# Binding along a strand of an ArsR/SmtB family transcription factor

A phenylalanine sits at the centre of this site, on a strand of the target, an ArsR/SmtB family transcription factor from Mycobacteriaceae. A 78-residue minibinder pairs its own strand with that one and lays a helix alongside. Structures and binding effects alike are computed, not measured.

Target: MESFEERFARIEQRLAVIEERVVVERVADGSAREEERTRPGALAALEDLKSRLDPPGGVTYAGWIERGGQPLQWQFGHTLTDLEENDWTSLAERFDALGNPVRLKLLQLVWAGHETVADLTGQEGIGTTGQVYHHLNALVAVGWLIQSTRGRYTVPADRVVPLLVILSAARGIA

Starting binder: GRRPIGFASAQLPGDEAPLDLDFLAASAGEPSLSPEDRARLEAQLRSASPEGRAAVERFAREFLSPELAEEVIRLARQ

The predicted pose of the binder on its target:
Amino acid sequence: MESFEERFARIEQRLAVIEERVVVERVADGSAREEERTRPGALAALEDLKSRLDPPGGVTYAGWIERGGQPLQWQFGHTLTDLEENDWTSLAERFDALGNPVRLKLLQLVWAGHETVADLTGQEGIGTTGQVYHHLNALVAVGWLIQSTRGRYTVPADRVVPLLVILSAARGIA
Amino acid sequence: GRRPIGFASAQLPGDEAPLDLDFLAASAGEPSLSPEDRARLEAQLRSASPEGRAAVERFAREFLSPELAEEVIRLARQ
Repeated sequence: MESFEERFARIEQRLAVIEERVVVERVADGSAREEERTRPGALAALEDLKSRLDPPGGVTYAGWIERGGQPLQWQFGHTLTDLEENDWTSLAERFDALGNPVRLKLLQLVWAGHETVADLTGQEGIGTTGQVYHHLNALVAVGWLIQSTRGRYTVPADRVVPLLVILSAARGIA
Repeated sequence: GRRPIGFASAQLPGDEAPLDLDFLAASAGEPSLSPEDRARLEAQLRSASPEGRAAVERFAREFLSPELAEEVIRLARQ
């Protein structure tokens, strides 16, 4: 069985090969004039984070989304001290709202453009109109959705990147 | 005052320019804005979309001291 150290070494070697091939391909394709601008270092996001925060450090997340032609860009960093000093149990309701298969499907459908209860109730596995209102109200109560006009729901622009980051982190690398 | 919470920046749909909220995150525990920071926030809010202004209001409620949040929200609604 492959040891932990052997697995890490193999991953590191694969990343080094990938980075080398990207540089060679750019030079070989005649893109040398843009080489420095188009290939940030492997840890560029961490280096930026370190330049912004003092020890003991923190975490950051960022998103860049251009659906529908308008850019949505969001970057947020938290100091470790701020995270440690806040009451984590105060987040329980926000996580609980996401911890339901039907509510996650509703969020996915709303994100895809299905903004009305009528649209949503026609989807497989969603349930009755009353159940849909119940779930939407739970998501609105904690801020994952807003009612932008009577009967229409959207993910608030300032919650889009946080929601996608949570989904990405929960899913992991695989 | 409260320690800085971190850093923040955004460009929301409809905004002319990015919102740079680092100075708010850096002084999240202060009771009021310095004159320089107030002017900086007002300039950014003048070019902000309604969605950008709403995002500033939500940021203030979530992360800033109550007194600072009231000042920021008032400016965002002007």

That phenylalanine, target Phe76, meets binder Ala8, Phe59 and Phe63, while target Gln73, Gln75, Gly77 and Thr79 hydrogen-bond to the binder's backbone. Each variant makes replacements in the baseline, the best binder so far.

## P13V

Binder Pro13, in the loop after the strand, rests against target Leu72. The predicted verdict on valine is a large loss. The binder can no longer be placed reliably, perhaps because the proline ring holds the loop in shape.

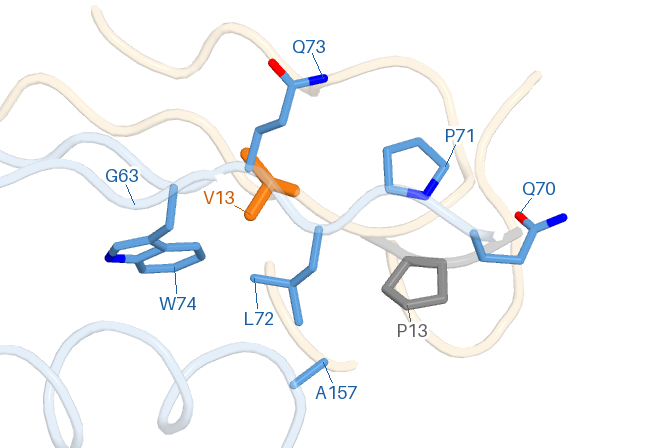
P13V laid onto the earlier pose near target Leu72, with the old side chain gray, the new one orange and target residues blue. Here and below, any dashes link polar atoms that lie close in one sampled model; the description keeps to bonds found in a majority of the models.

## I5V and F7H

Binder Ile5, in the leading loop, touches target Asp82 and pairs with the Thr79 backbone. Binder Phe7, on the strand, lies against target Leu49, Arg52, Leu53, Gln75 and Gly77. Relative to the baseline, the pair sharply lowers predicted affinity. No dependable pose emerges. Polar histidine may suit that leucine-lined patch poorly, though neither replacement is tested alone.

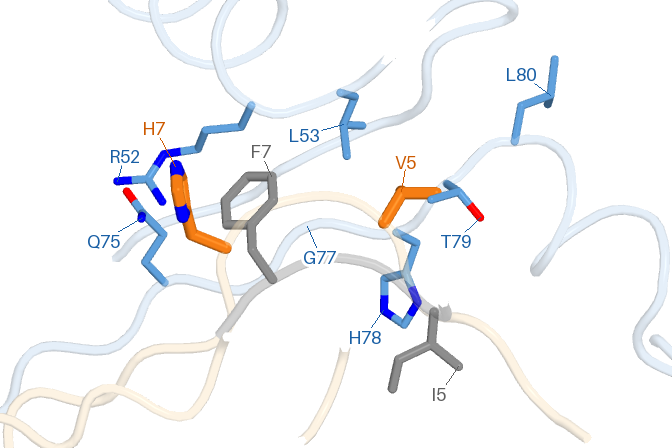
I5V and F7H laid onto the earlier pose, near target Arg52, Leu53 and Thr79.

## I5H and A10Q

Binder Ile5, beside target Asp82, becomes histidine, and binder Ala10, on the strand against target Trp74, becomes glutamine. This variant shows a large loss in computed affinity. Its placement is uncertain. Both replacements put polar groups at nonpolar contact positions, and either could be responsible.

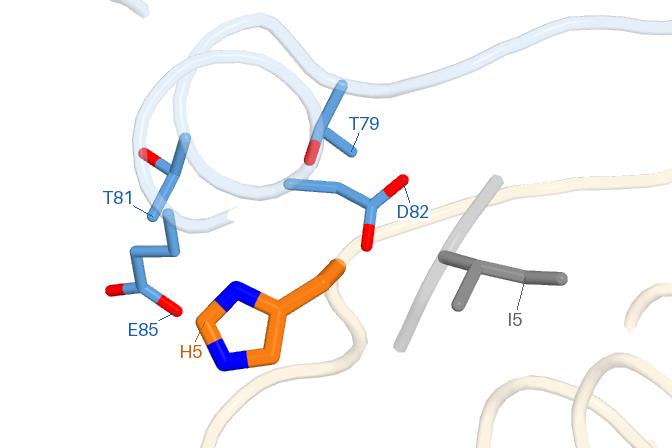
I5H with target Thr79, Thr81, Asp82 and Glu85.

## A55L and E62L

On the binder's third helix, Ala55 touches target Asp158 and Glu62 forms a salt bridge with target Arg94. On this prediction, two leucines would make binding weaker. The complex has no convincing arrangement. Leucine cannot keep the salt bridge, and at position 55 it may crowd the aspartate.

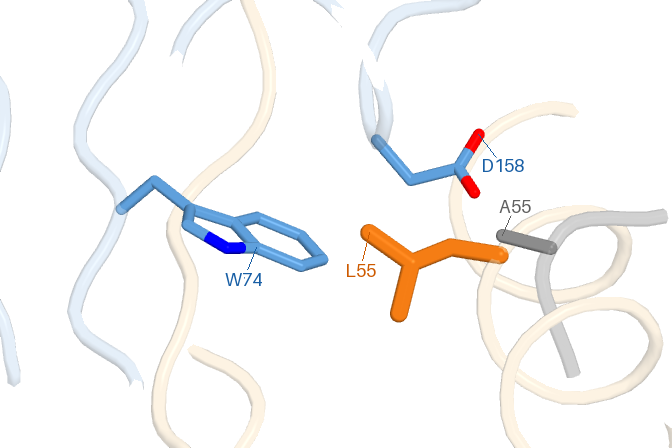
A55L with target Trp74 and Asp158.

## R3L and P13V

Binder Arg3, in the leading loop, contacts target Thr81, and binder Pro13 contacts target Leu72. The pair is worth a look because it is predicted to impair binding severely. Again the pose is unresolved. P13V alone was already very costly, so little can be said about R3L.

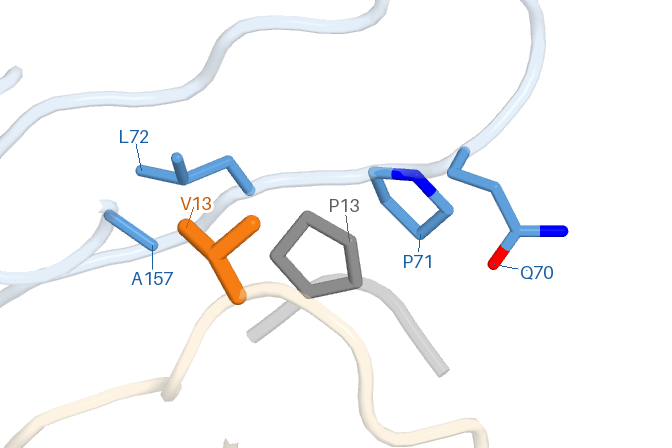
P13V laid onto the earlier pose, beside target Gln70, Pro71 and Leu72.

## A10F and Q11L

Binder Ala10 touches target Trp74, while binder Gln11 holds target Gln73 through backbone pairing and a further hydrogen bond. The computed verdict is a gain, and this becomes the baseline.

Binder Phe10 lies on the tryptophan, Leu11 keeps the backbone bond and leans on target Gln73, and binder Leu12 now reaches target Leu72. Burying more nonpolar surface probably outweighs the lost hydrogen bond, though the credit cannot be divided here.

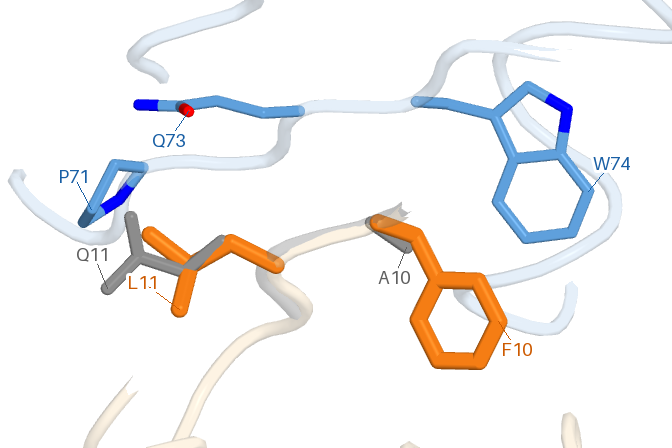
A10F and Q11L with target Pro71, Gln73 and Trp74.

## E51N

Binder Glu51, on the third helix, sits against target Ala157. Compared with the baseline, asparagine raises predicted affinity and is kept. It holds the same contact, while binder Pro4 gains a backbone hydrogen bond to target Thr79 and binder Arg58 meets target Arg159 despite their like charges. Removing a negative charge near target Asp158 may be what helps.

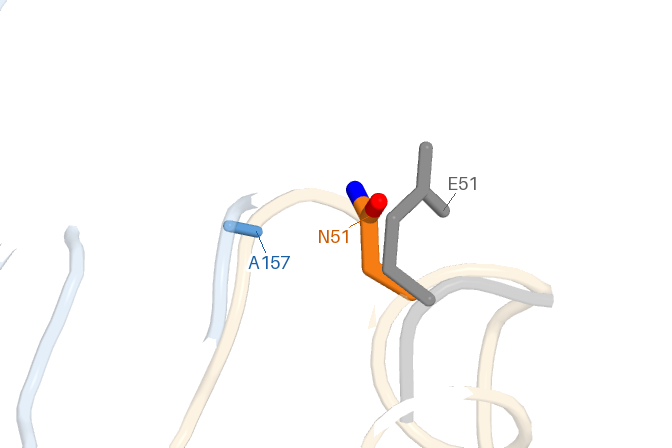
E51N beside target Ala157.

## D20N and G52S

Neither binder Asp20, in a loop, nor Gly52, in the third helix, has a lasting contact with the target. The variant gives a gain in modelled affinity, and both replacements carry forward. The new residues also stay clear of the target, so contacts do not explain this. Replacing glycine might steady the helix.

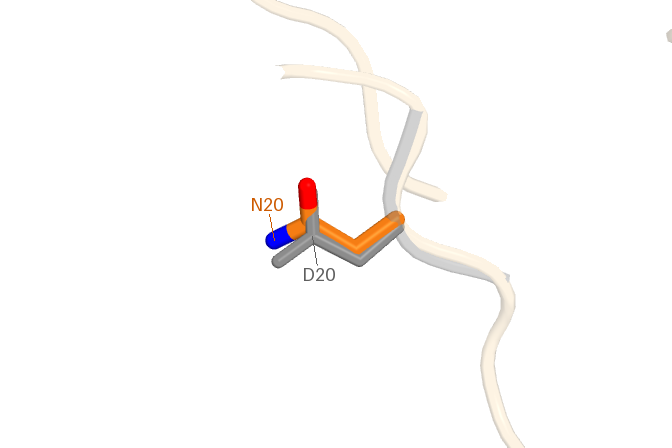
D20N, with no target residue near enough to draw.

## F63H

In this baseline, binder Phe63 on the third helix leans on target His78. On this prediction, histidine would leave binding about the same, so phenylalanine stays. The new ring only grazes His78, suggesting some tolerance for a smaller, more polar ring.

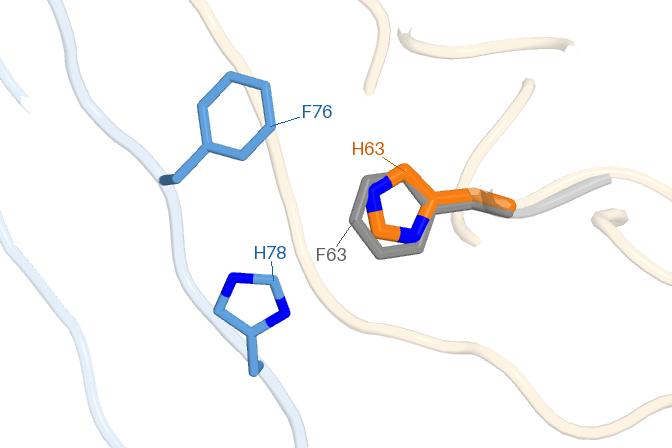
F63H with target Phe76 and His78.

## A25M and S47T

Binder Ala25 and Ser47, in the first and second helices, make no consistent target contact. These replacements merit attention because they improve predicted binding, and both join the baseline.

Binder Met25 brushes target Gly77 and His78, while binder Thr47 stays off the interface. Binder Pro4 loses its hydrogen bond, and Arg58 no longer presses against target Asp158 and Arg159. Methionine may fill space at the rim, but the contacts offer no clear explanation.

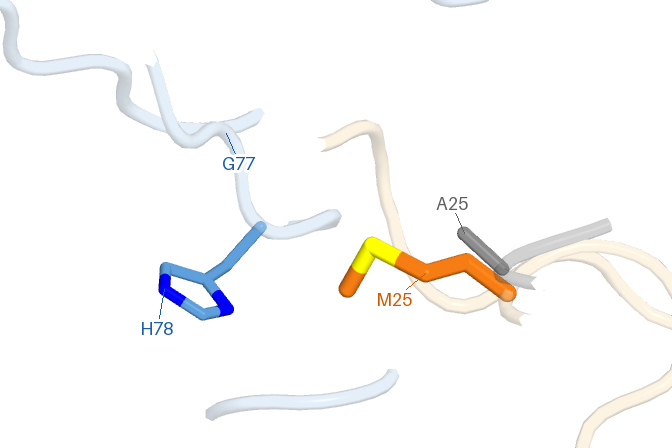
A25M with target Gly77 and His78.

## A8N and F63A

Binder Ala8 and Phe63 both touch target Phe76 in the baseline, and the latter also meets target His78. The predicted verdict is a large loss.

Binder Asn8 still touches the target phenylalanine, joined by binder Phe10, but Ala63 reaches nothing. Binder Arg58 regains its packing, while the leading loop lets go of target Thr79, Asp82 and Glu85. Since histidine was tolerated at 63, losing the ring altogether may matter, as may burying an amide at 8.

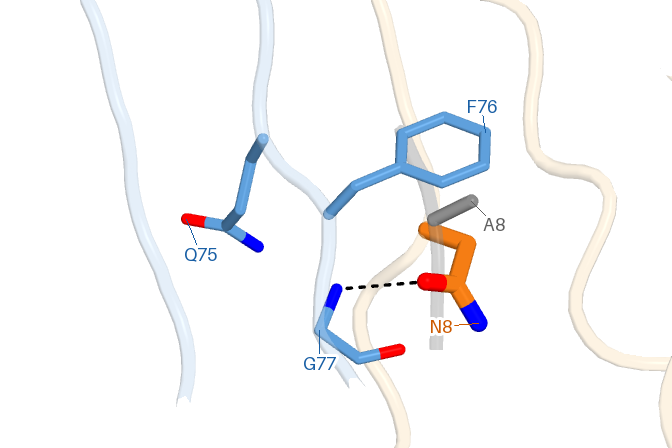
A8N with target Gln75, Phe76 and Gly77.

## F7L

Binder Phe7 now nestles among target Leu49, Arg52, Leu53, Thr60, Gln75, Phe76 and Gly77. Against the baseline, leucine lowers expected affinity. It keeps the backbone bond to target Gly77 but packs only against Arg52 and Leu53. It seems too small to fill the pocket, hydrophobic though it is.

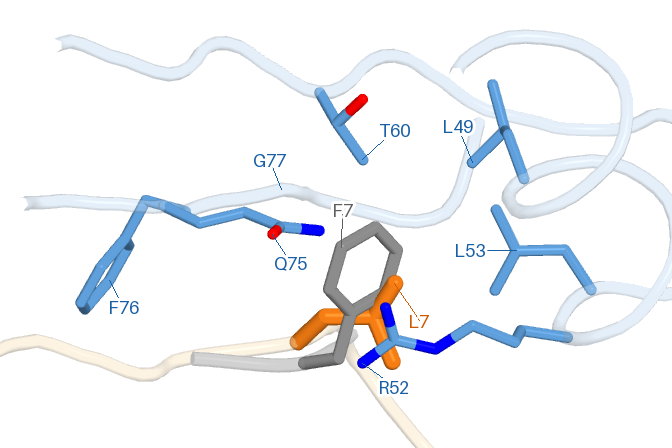
F7L among target Leu49, Arg52, Leu53, Thr60 and Phe76.

## F7W and L11Q

Binder Phe7, in that same pocket, becomes tryptophan, and Leu11, against target Pro71 and Gln73, reverts to glutamine. The variant shows a loss in computed affinity. Binder Trp7 keeps most contacts but misses target Gln75 and Phe76, while binder Gln11 trades packing for a hydrogen bond to target Gln73. A poorer ring fit, the lost leucine, or both could account for it.

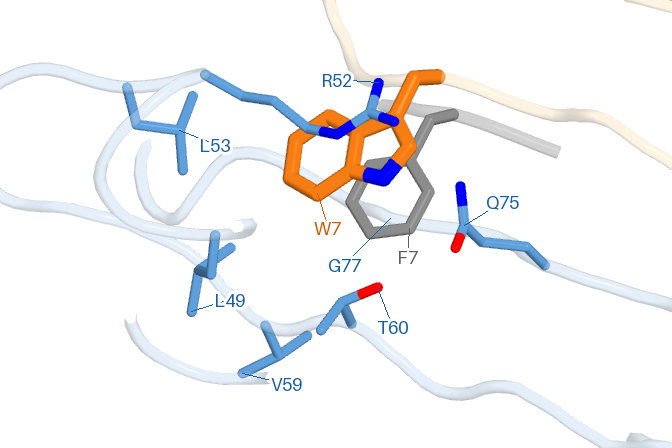
F7W among target Leu49, Arg52, Leu53 and Thr60.

## L12A

Binder Leu12, just past the strand, touches target Leu72, Trp74, Ala157 and Asp158. On this prediction, alanine would make binding much weaker. It only skims target Pro71 and Ala157, although binder Arg58 settles back against target Asp158. The leucine probably plugs the space between the target's strand and the helix beginning at Ala157.

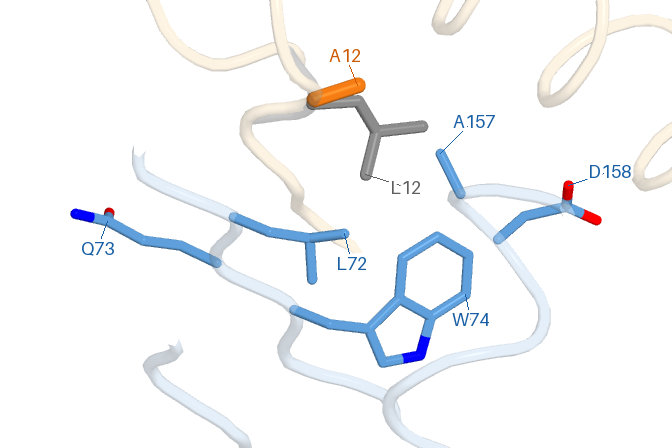
L12A with target Leu72, Trp74, Ala157 and Asp158.

## L11Q and F63H

Binder Leu11 covers target Pro71 and Gln73, and binder Phe63 meets target Phe76 and His78. The combination is worth a look because it impairs modelled binding. Binder Gln11 again swaps packing for a hydrogen bond, and His63 makes only glancing contacts. F63H alone was neutral on an earlier baseline, so L11Q is the likelier cause.

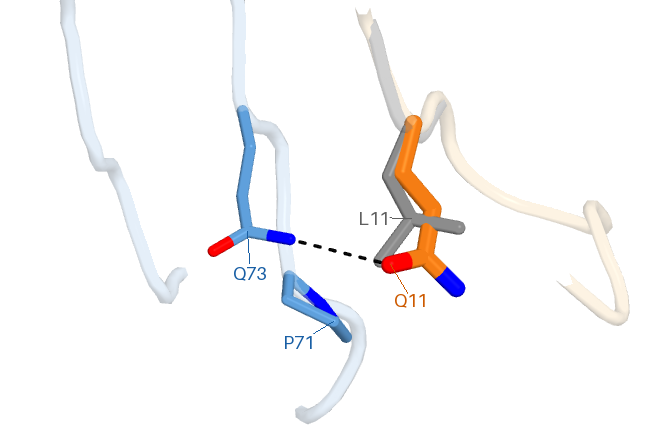
L11Q with target Pro71 and Gln73.

## The final design

The best design carries A10F, Q11L, D20N, A25M, S47T, E51N and G52S. It is predicted to bind far better than the start, with a confidently modelled interface.

Final binder: GRRPIGFASFLLPGDEAPLNLDFLMASAGEPSLSPEDRARLEAQLRTASPNSRAAVERFAREFLSPELAEEVIRLARQ

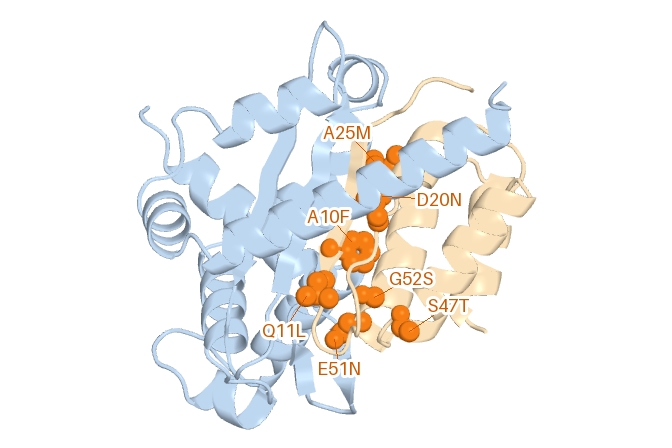
The final complex, with the target pale blue, the binder pale orange and the changed side chains as orange spheres.

## What this target wants

The predictions favor a binder whose backbone pairs with target Gln73 through Thr79, flanked by well-fitting nonpolar side chains. Single replacements support phenylalanine at binder position 7, leucine at 12 and proline at 13. Paired replacements point to phenylalanine at 10, leucine at 11 and, less surely, isoleucine at 5 and alanine at 8.

On the binder's third helix, they favor neutral asparagine over glutamate at 51, and probably a ring at 63. The best design also keeps salt bridges from binder Asp22, Arg58 and Glu62 to target Arg52, Asp158 and Arg94 respectively, though none was tested alone. The predictions argue against shrinking binder positions 7 or 12, putting valine at 13, or making the strand's packing positions polar.